# Side-chain changes in a minibinder against the ParE toxin

The target is the ParE toxin of the type II toxin-antitoxin system parDE from Sporomusa.

Target sequence: MGMSKKYRIEIAPSAAKDLKEIIRFIARDNATAAQTLAKSIRDKINTVLTANPFLCTILLDYPALATAGYRRLAVHKHYSVLYVIVNSSVKIMHIWDNRRNWDLIE

Starting binder sequence: MDWEDYQKLDEIALKIVASGKGYFNDKTNQLFKEMKKIVEEAGDDELYEMYKIFIEFIRELNEKE

In silico complex, binder last:
């Protein structure tokens, strides 16, 4: 069974708000730069998470997150998508600034 | 909420913001109609809440300048 399968992707309200805040901050000064960043994040999610979300490893360095099954997709130098896999679905839980304390994640 | 629906709203909102001020033209009006259509067809309360947030996002950026 070597065929690639597409995964359904959902986004939690918390992650949607995270992304909006990141994009809003940039868009206040440069709407084109905000479009470019948003597109790059969307493209990364659409290419990686729909095809094979298991390629990203579980966050073993953070035991509480690891136990919850969180995986990390780096989408930008400063931002990551945190998600879980449930059956055939991917649920995006956070868009996280890599420079922040990861213990603040719910 | 469905990621595909969310990303369509996000993309449209940013197109409207990038159009700049003076945006009651046919292209911008069509973009607002597309946002509304996506939300109405989805019938998803979480997506509708995000739609309201995107509308305020557009208004805030227009008022800033």
């Amino acid at each position: 069974m070597g065929m690639s399968k597409k995964y359904r992707i959902e986004i939690a309200p918390s992650a949607a708000k995270d992304l909006k805040e990141i994009i809003r901050f940039i868009a206040r000064d440069n709407a084109t730069a905000a479009q470019t960043l948003a597109k790059s994040i969307r493209d990364k999610i659409n290419t990686v998470l729909t095809a094979n979300p298991f390629l990203c490893t579980i966050l073993l360095d953070y035991p509480a997150l690891a136990t919850a099954g969180y995986r990390r997709l780096a989408v930008h130098k400063h931002y990551s998508v945190l998600y879980v896999i449930v059956n055939s679905s991917v649920k995006i839980m956070h868009i996280w600034d890599n420079r922040r304390n990861w213990d603040l994640i719910e | 909420m469905d990621w595909e629906d969310y990303q369509k709203l996000d993309e449209i909102a940013l197109k409207i913001v990038a159009s700049g001020k003076g945006y009651f033209n046919d292209k911008t009006n069509q973009l607002f109609k597309e946002m509304k259509k996506i939300v109405e067809e989805a019938g998803d309360d979480e997506l509708y809440e995000m739609y309201k947030i995107f509308i305020e996002f557009i208004r805030e950026l227009n008022e800033k300048e």

Every structure and outcome described here comes from computational prediction rather than from measurement.

## Helix 3 of the binder and the target helices

With Glu46Arg/Leu61Phe, binding is expected to decrease relative to the starting sequence, which serves as the first working design. Originally, binder Glu46 rests on target Pro13, and binder Leu61 on target Ala27 and Arg28. The variant docks differently: its Arg46 hydrogen-bonds to the backbone of target Arg28, while its Phe61 lies among target Ile9, Ile11, Arg42, Ile45 and Asn46. Binder Trp3 formerly occupied that site, so the new ring may compete for it.

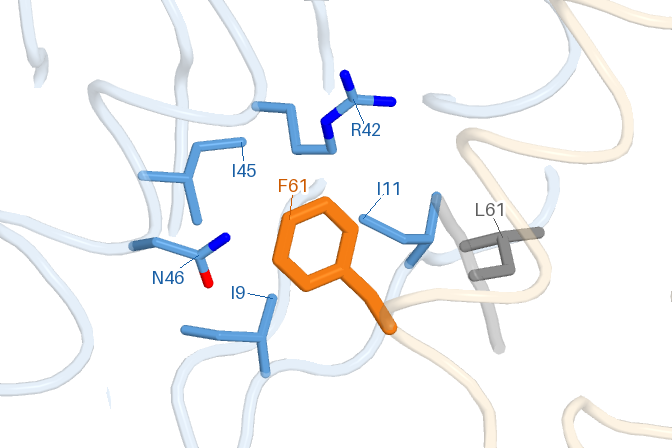
Leu61Phe near target Ile9, Ile11, Arg42, Ile45 and Asn46, with the old binder laid onto the new pose (old side chain gray, new one orange, target residues blue). Here and below, any dashes link polar atoms that lie close in one sampled model; only those that persist from model to model count as bonds in the text.

The predicted binding verdict for Glu60Gln/Lys64Glu is much worse. In the working design, binder Glu60 forms a salt bridge with target Arg24, and binder Lys64 lies against target Arg28. The variant cannot be placed reliably. Neutralizing the partner of Arg24 is a plausible cause, although the two changes are not separated here.

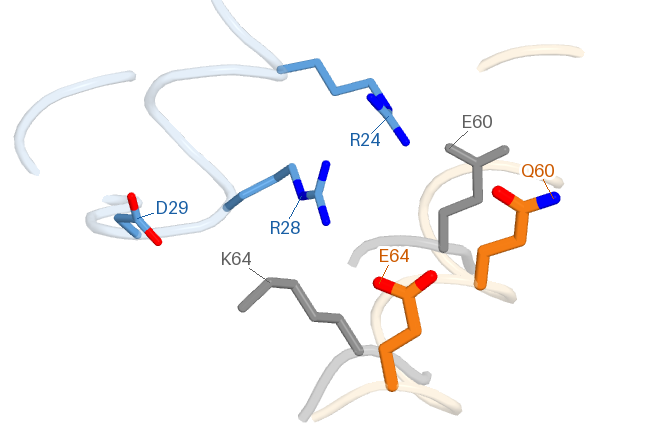
Glu60Gln/Lys64Glu laid onto the earlier pose, near target Arg24, Arg28 and Asp29.

The binder bearing Val17Met/Met50Phe is predicted to engage the target far less tightly than the working design does. Beforehand, binder Val17 in helix 1 only grazes target Ala31, and binder Met50 in helix 3 covers target Ala16. No dependable arrangement emerges afterwards. Both replacements are bulkier, so crowding is possible at either site.

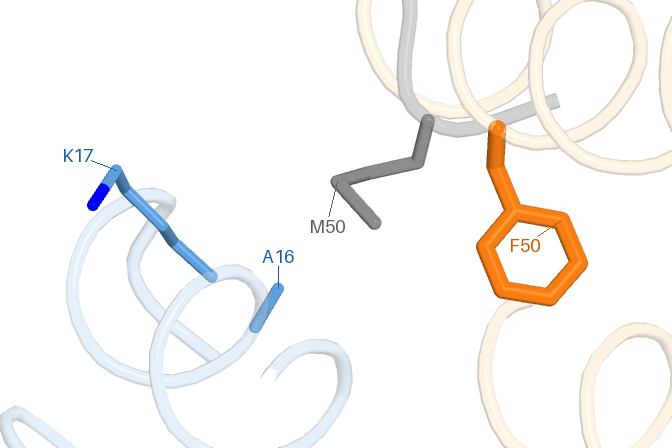
Met50Phe beside target Ala16 and Lys17.

## Helix 1, its adjoining loop and the neighboring helix 3

Once Lys21Arg is introduced, binding is expected to decrease. Neither side chain at this binder loop position keeps a contact with the target, and the charge is conserved. Binder Leu14 loses its contact with target Ala34, but the contacts do not show how the loop change causes the decline.

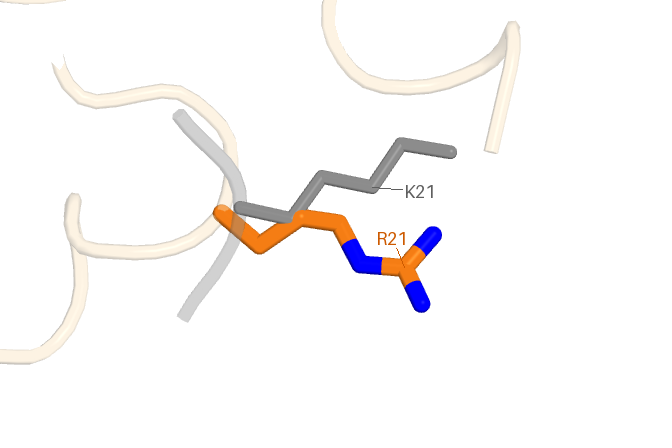
Lys21Arg, with no target residue close enough to be drawn.

For Asp10Lys/Leu14Glu, predicted binding worsens sharply. In helix 1, binder Asp10 pairs with target Arg42, and binder Leu14 nestles against target Ile23, Ala34 and Gln35. The variant has no trustworthy pose. It turns an arginine's partner positive and puts a carboxylate on a largely nonpolar patch, either of which could be costly.

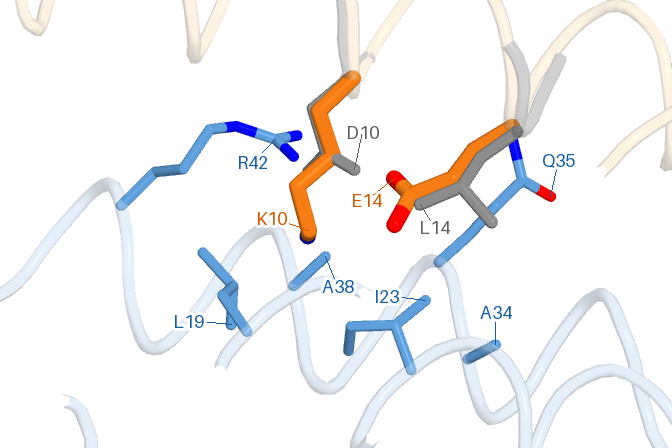
Asp10Lys/Leu14Glu laid onto the earlier pose, near target Leu19, Ile23, Ala34, Gln35 and Arg42.

The binder bearing Asp10Leu/Ile53Leu is modelled to engage the target far more tightly, and it becomes the working design. Binder position 10 gives up the salt bridge to target Arg42 and settles against target Leu19 and Ile23, while binder Glu11 takes over the bridge. Binder Leu53 keeps the contact with target Lys20 and adds target Lys17. Elsewhere, binder Trp3 reaches target Leu19 as binder Tyr6 leaves it. Covering hydrophobic surface while retaining a charge pair probably helps, though neither change is tested alone.

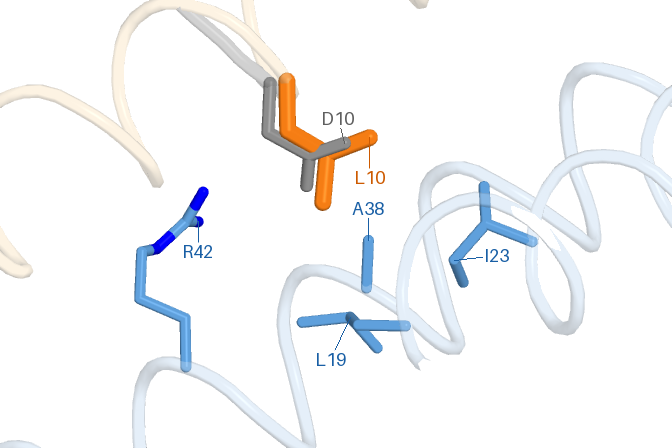
Asp10Leu among target Leu19, Ile23, Ala38 and Arg42.

With Leu14Gln/Leu61Glu, binding is expected to fall far below that of the new working design. Binder Leu14 had covered target Ile23, Ala34 and Gln35, and binder Leu61 target Ala27 and Arg28; their polar replacements leave the docking uncertain. A polar residue at position 14 again accompanies a large loss, suggesting a need for hydrophobic packing, although each case includes another change.

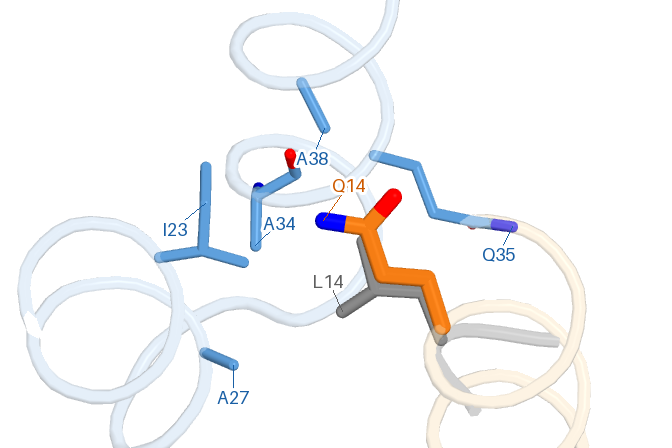
Leu14Gln laid onto the earlier pose, near target Ile23, Ala34 and Gln35.

The computed verdict on Ala18Ser/Glu60Arg is weaker binding. Binder Ala18 lightly brushes target Ala31 and Gln35, whereas serine holds no lasting contact. Binder Arg60 loses the salt bridge to target Arg24 and only skims target Ala27. The pose shifts, giving binder Gln7 new hydrogen bonds but costing binder Met1 and Trp3 some packing. Repulsion from the target's arginines may contribute.

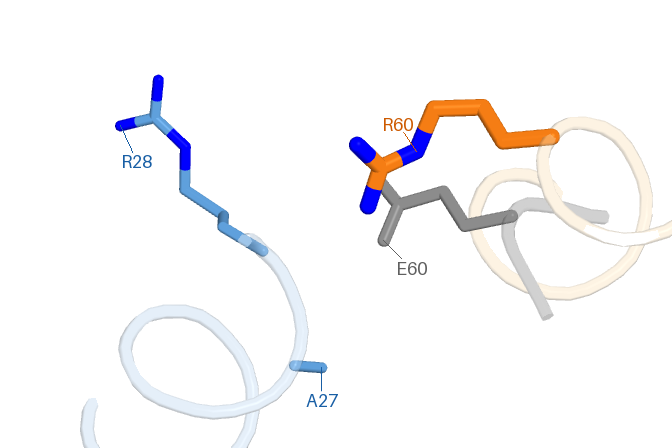
Glu60Arg near target Ala27 and Arg28, with the old binder laid onto the new pose.

## The binder's N-terminus and the target's basic side chains

The binder bearing Met1Leu/Leu10Met is predicted to hold the target less tightly. Binder Leu1 preserves the backbone hydrogen bond and packing with target Ile11 but, unlike methionine, does not reach target Pro13 or Ala16. Binder Met10 retains the leucine's contacts and adds target Lys20, while binder Lys64 approaches the like-charged target Arg28. The shorter reach at position 1 is one likely cost.

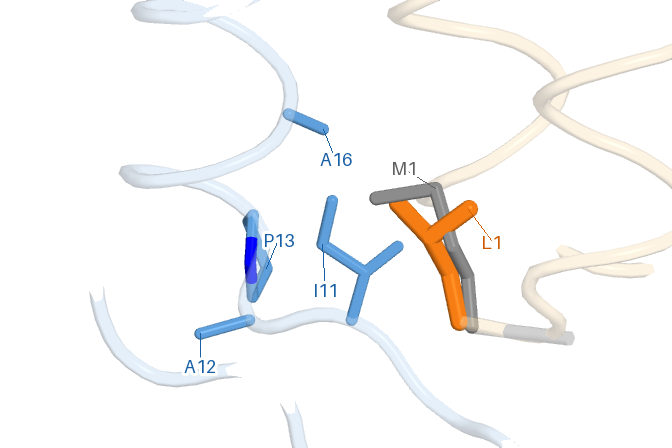
Met1Leu beside target Ile11, Ala12, Pro13 and Ala16.

Once Leu53Ser is made, binding is expected to stay about level, and leucine is retained. Binder Leu53 lies along target Lys17 and Lys20; serine loses the former but still touches the latter and hydrogen-bonds to it. Lysine offers both a hydrocarbon stem and a polar tip, which may let one interaction substitute for the other.

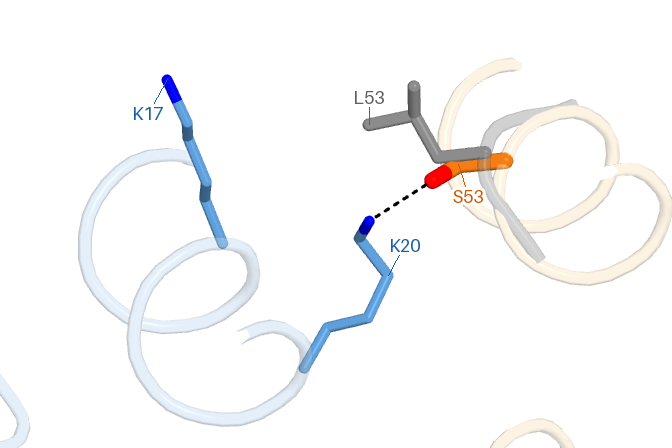
Leu53Ser beside target Lys17 and Lys20.

For Glu11Leu, predicted binding holds steady, and the change is not kept. Binder position 11 exchanges its salt bridge with target Arg42 for packing against target Ala38, Lys39 and Arg42. The added nonpolar contact appears roughly to repay the lost charge pair.

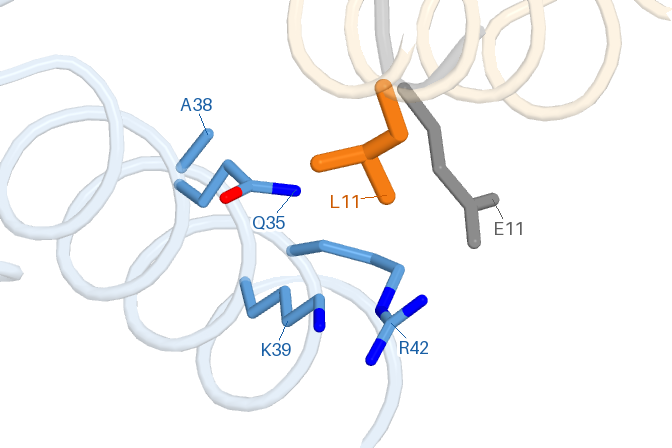
Glu11Leu near target Gln35, Ala38, Lys39 and Arg42.

The binder bearing Met1Leu/Leu53Val is computed to engage the target much less tightly. Binder Leu1 again misses target Pro13 and Ala16, and binder Val53 keeps target Lys20 but not Lys17. Helix 3 also loses contacts from binder Glu46 to target Pro13 and from binder Met50 and Phe54 to target Lys20. Since serine is tolerated at position 53, small size alone is an unlikely explanation; valine's β-branching may disturb the helix and compound the N-terminal loss.

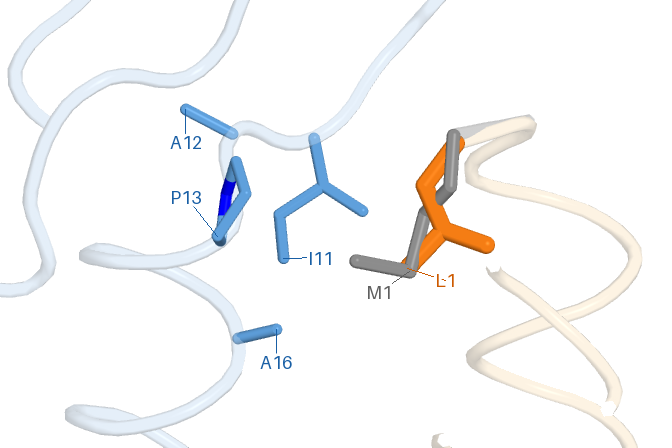
Met1Leu with target Ile11, Ala12, Pro13 and Ala16.

## The target helix around Ala31 and Gln35

With Ala18Ile, binding is expected to increase, and this variant becomes the working design. Where alanine scarcely reaches target Ala31 and Gln35, binder Ile18 packs against both. Binder Phe57 also trades its contact with target Ala27 for one with target Lys20. The gain belongs to this single change, plausibly because the larger side chain extends the hydrophobic face of helix 1.

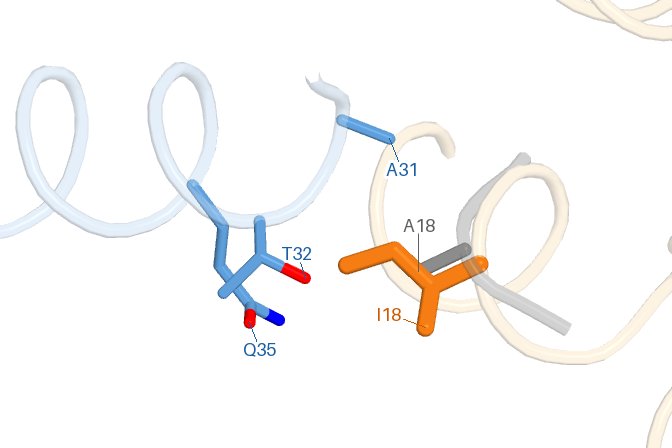
Ala18Ile beside target Ala31, Thr32 and Gln35.

The predicted verdict for Glu11Leu, now alongside Ile18, is essentially unchanged binding. As before, the binder's leucine lies against target Ala38, Lys39 and Arg42 in place of the salt bridge. The exchange is thus neutral in both backgrounds, and the working design keeps Glu11.

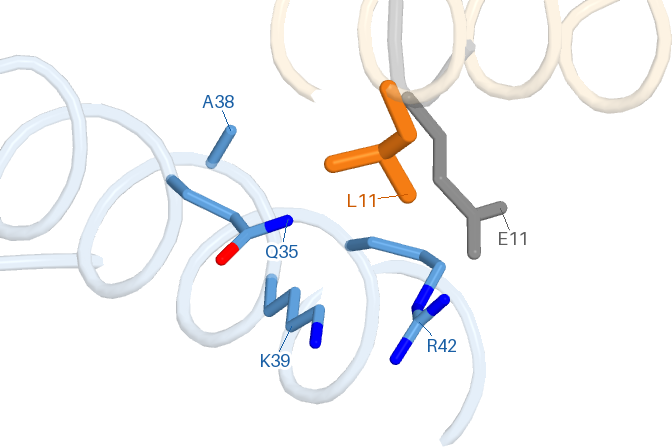
Glu11Leu with target Gln35, Ala38, Lys39 and Arg42.

The binder bearing Asp2Glu/Leu14Phe is predicted to engage the target less tightly. Binder Asp2 makes only glancing contact with target Arg8 and Ile9; the longer glutamate bridges to that arginine but also approaches the negative target Glu10. Binder Phe14 keeps the leucine's partners, yet binder Leu10 loses target Leu19, and binder Phe57 returns from target Lys20 to Ala27. The ring may displace its neighbors, and repulsion may offset the new bridge.

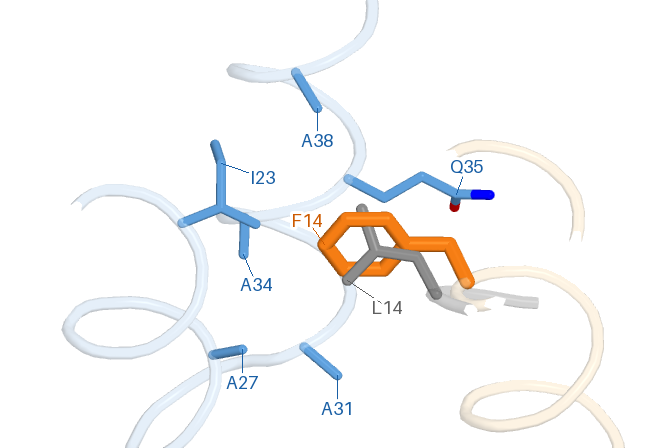
Leu14Phe among target Ile23, Ala27, Ala31, Ala34, Gln35 and Ala38.

## The surface around target Ile23, Arg24 and Arg28

Once Leu14Ile/Phe57Met is introduced, binding is expected to increase, and both changes pass into the working design. Binder Ile14 retains target Ile23 and Gln35 but not Ala34. Binder Met57 rests on target Arg24 alone, whereas phenylalanine also touched target Lys20 and Ile23. The contacts therefore do not explain the gain, and neither change can be credited separately.

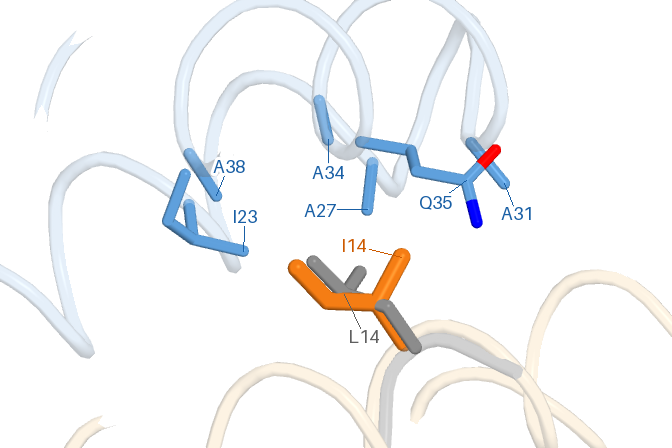
Leu14Ile among target Ile23, Ala27, Ala31, Ala34, Gln35 and Ala38.

For Lys21Arg/Lys64Glu, modelled binding is steady, and neither change is adopted. Binder position 21 still has no persistent partner, and binder position 64 only brushes target Arg28 with either charge. The earlier penalty for Lys21Arg is not apparent, perhaps because of the altered background or the accompanying change.

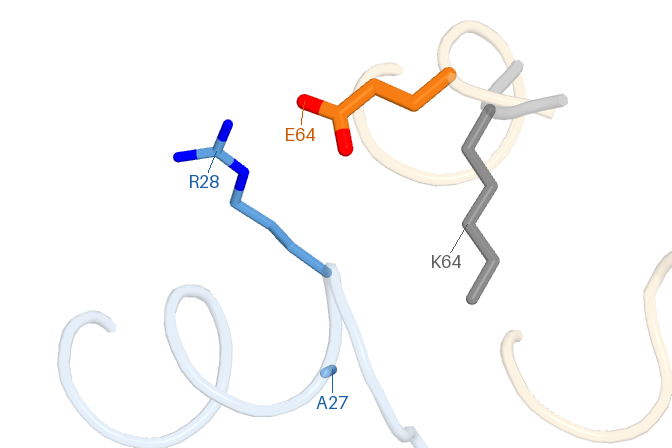
Lys64Glu near target Ala27 and Arg28.

The binder bearing Lys64Glu alone is predicted to bind about as tightly as the working design, which stays as it is. Binder Glu64 now forms a salt bridge with target Arg28, which lysine hardly touched, but a pair so near the chain end may be too mobile or solvated to matter. This points toward Glu60Gln as the damaging part of Glu60Gln/Lys64Glu, although the backgrounds differ.

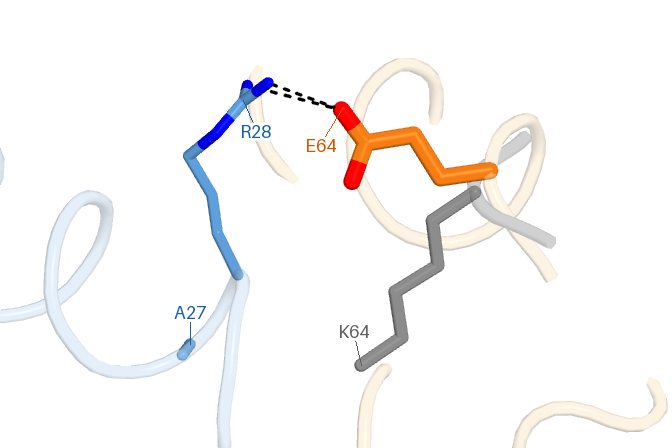
Lys64Glu beside target Ala27 and Arg28.

With Ile14Met/Phe54Glu, binding is expected to decrease greatly. Binder Met14 keeps target Ile23 and Gln35 and regains Ala34, but binder Glu54 hardly meets target Lys20, against which phenylalanine packed. Binder Met50 also loses that lysine, and binder Met1 and Trp3 lose target Ala16 and Leu19, respectively. The opposite charge yields no salt bridge, and removing the ring may undermine nearby packing, though Met14 could share responsibility.

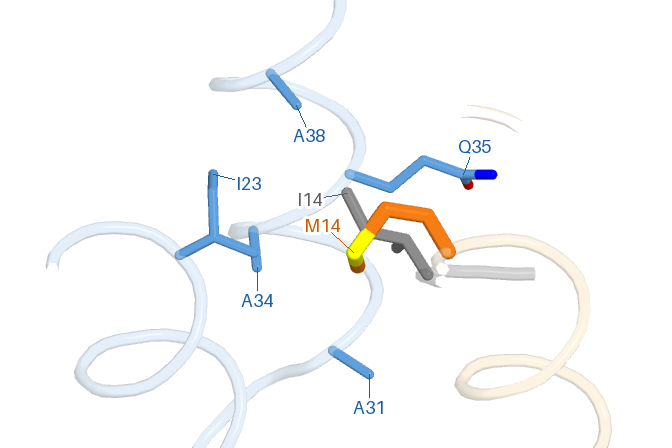
Ile14Met among target Ile23, Ala31, Ala34, Gln35 and Ala38.

## The interface as a whole

The best design carries Asp10Leu/Leu14Ile/Ala18Ile/Ile53Leu/Phe57Met. Its interface is modelled with confidence, and it is predicted to bind far better than the starting design.

Final binder sequence: MDWEDYQKLLEIAIKIVISGKGYFNDKTNQLFKEMKKIVEEAGDDELYEMYKLFIEMIRELNEKE

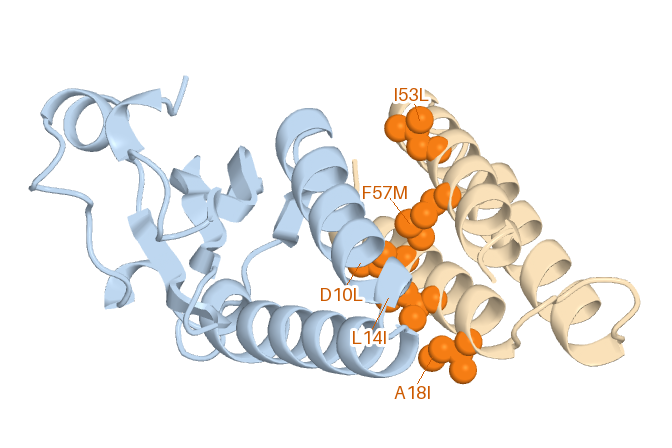
The final complex, with the target pale blue, the binder pale orange and the side chains that differ from the start as orange spheres.

The predictions favor a binder whose Met1 and Trp3 form backbone hydrogen bonds with the target strand at Ile11 and Ile9. The tryptophan also sits among target Leu19, Arg42, Ile45 and Ile92 and hydrogen-bonds to target Asn46, while binder Tyr6 bonds to the backbone of target Ala16. Neither aromatic residue is varied, so their importance is inferred from contacts alone.

Along helix 1, the favored binder presents aliphatic Leu10, Ile14 and Ile18 to target Leu19, Ile23, Ala31 and Gln35. Along helix 3, its Met50, Leu53, Phe54, Met57 and Leu61 lie against target Lys17, Lys20, Arg24 and Arg28, and its acidic Glu60 pairs with target Arg24. Binder positions 11, 53 and 64 are more permissive, accepting leucine, serine and glutamate, respectively, without predicted gain or loss.

The predictions disfavor polar or aromatic residues at binder position 14, loss of the acid at 60, glutamate at 54 or 61, phenylalanine at 50 or 61, valine at 53 and leucine at 1. Because these warnings come from paired changes, each is provisional. Overall, they favor well-fitted nonpolar side chains over additional charge pairs, even on a target surface this rich in lysine and arginine.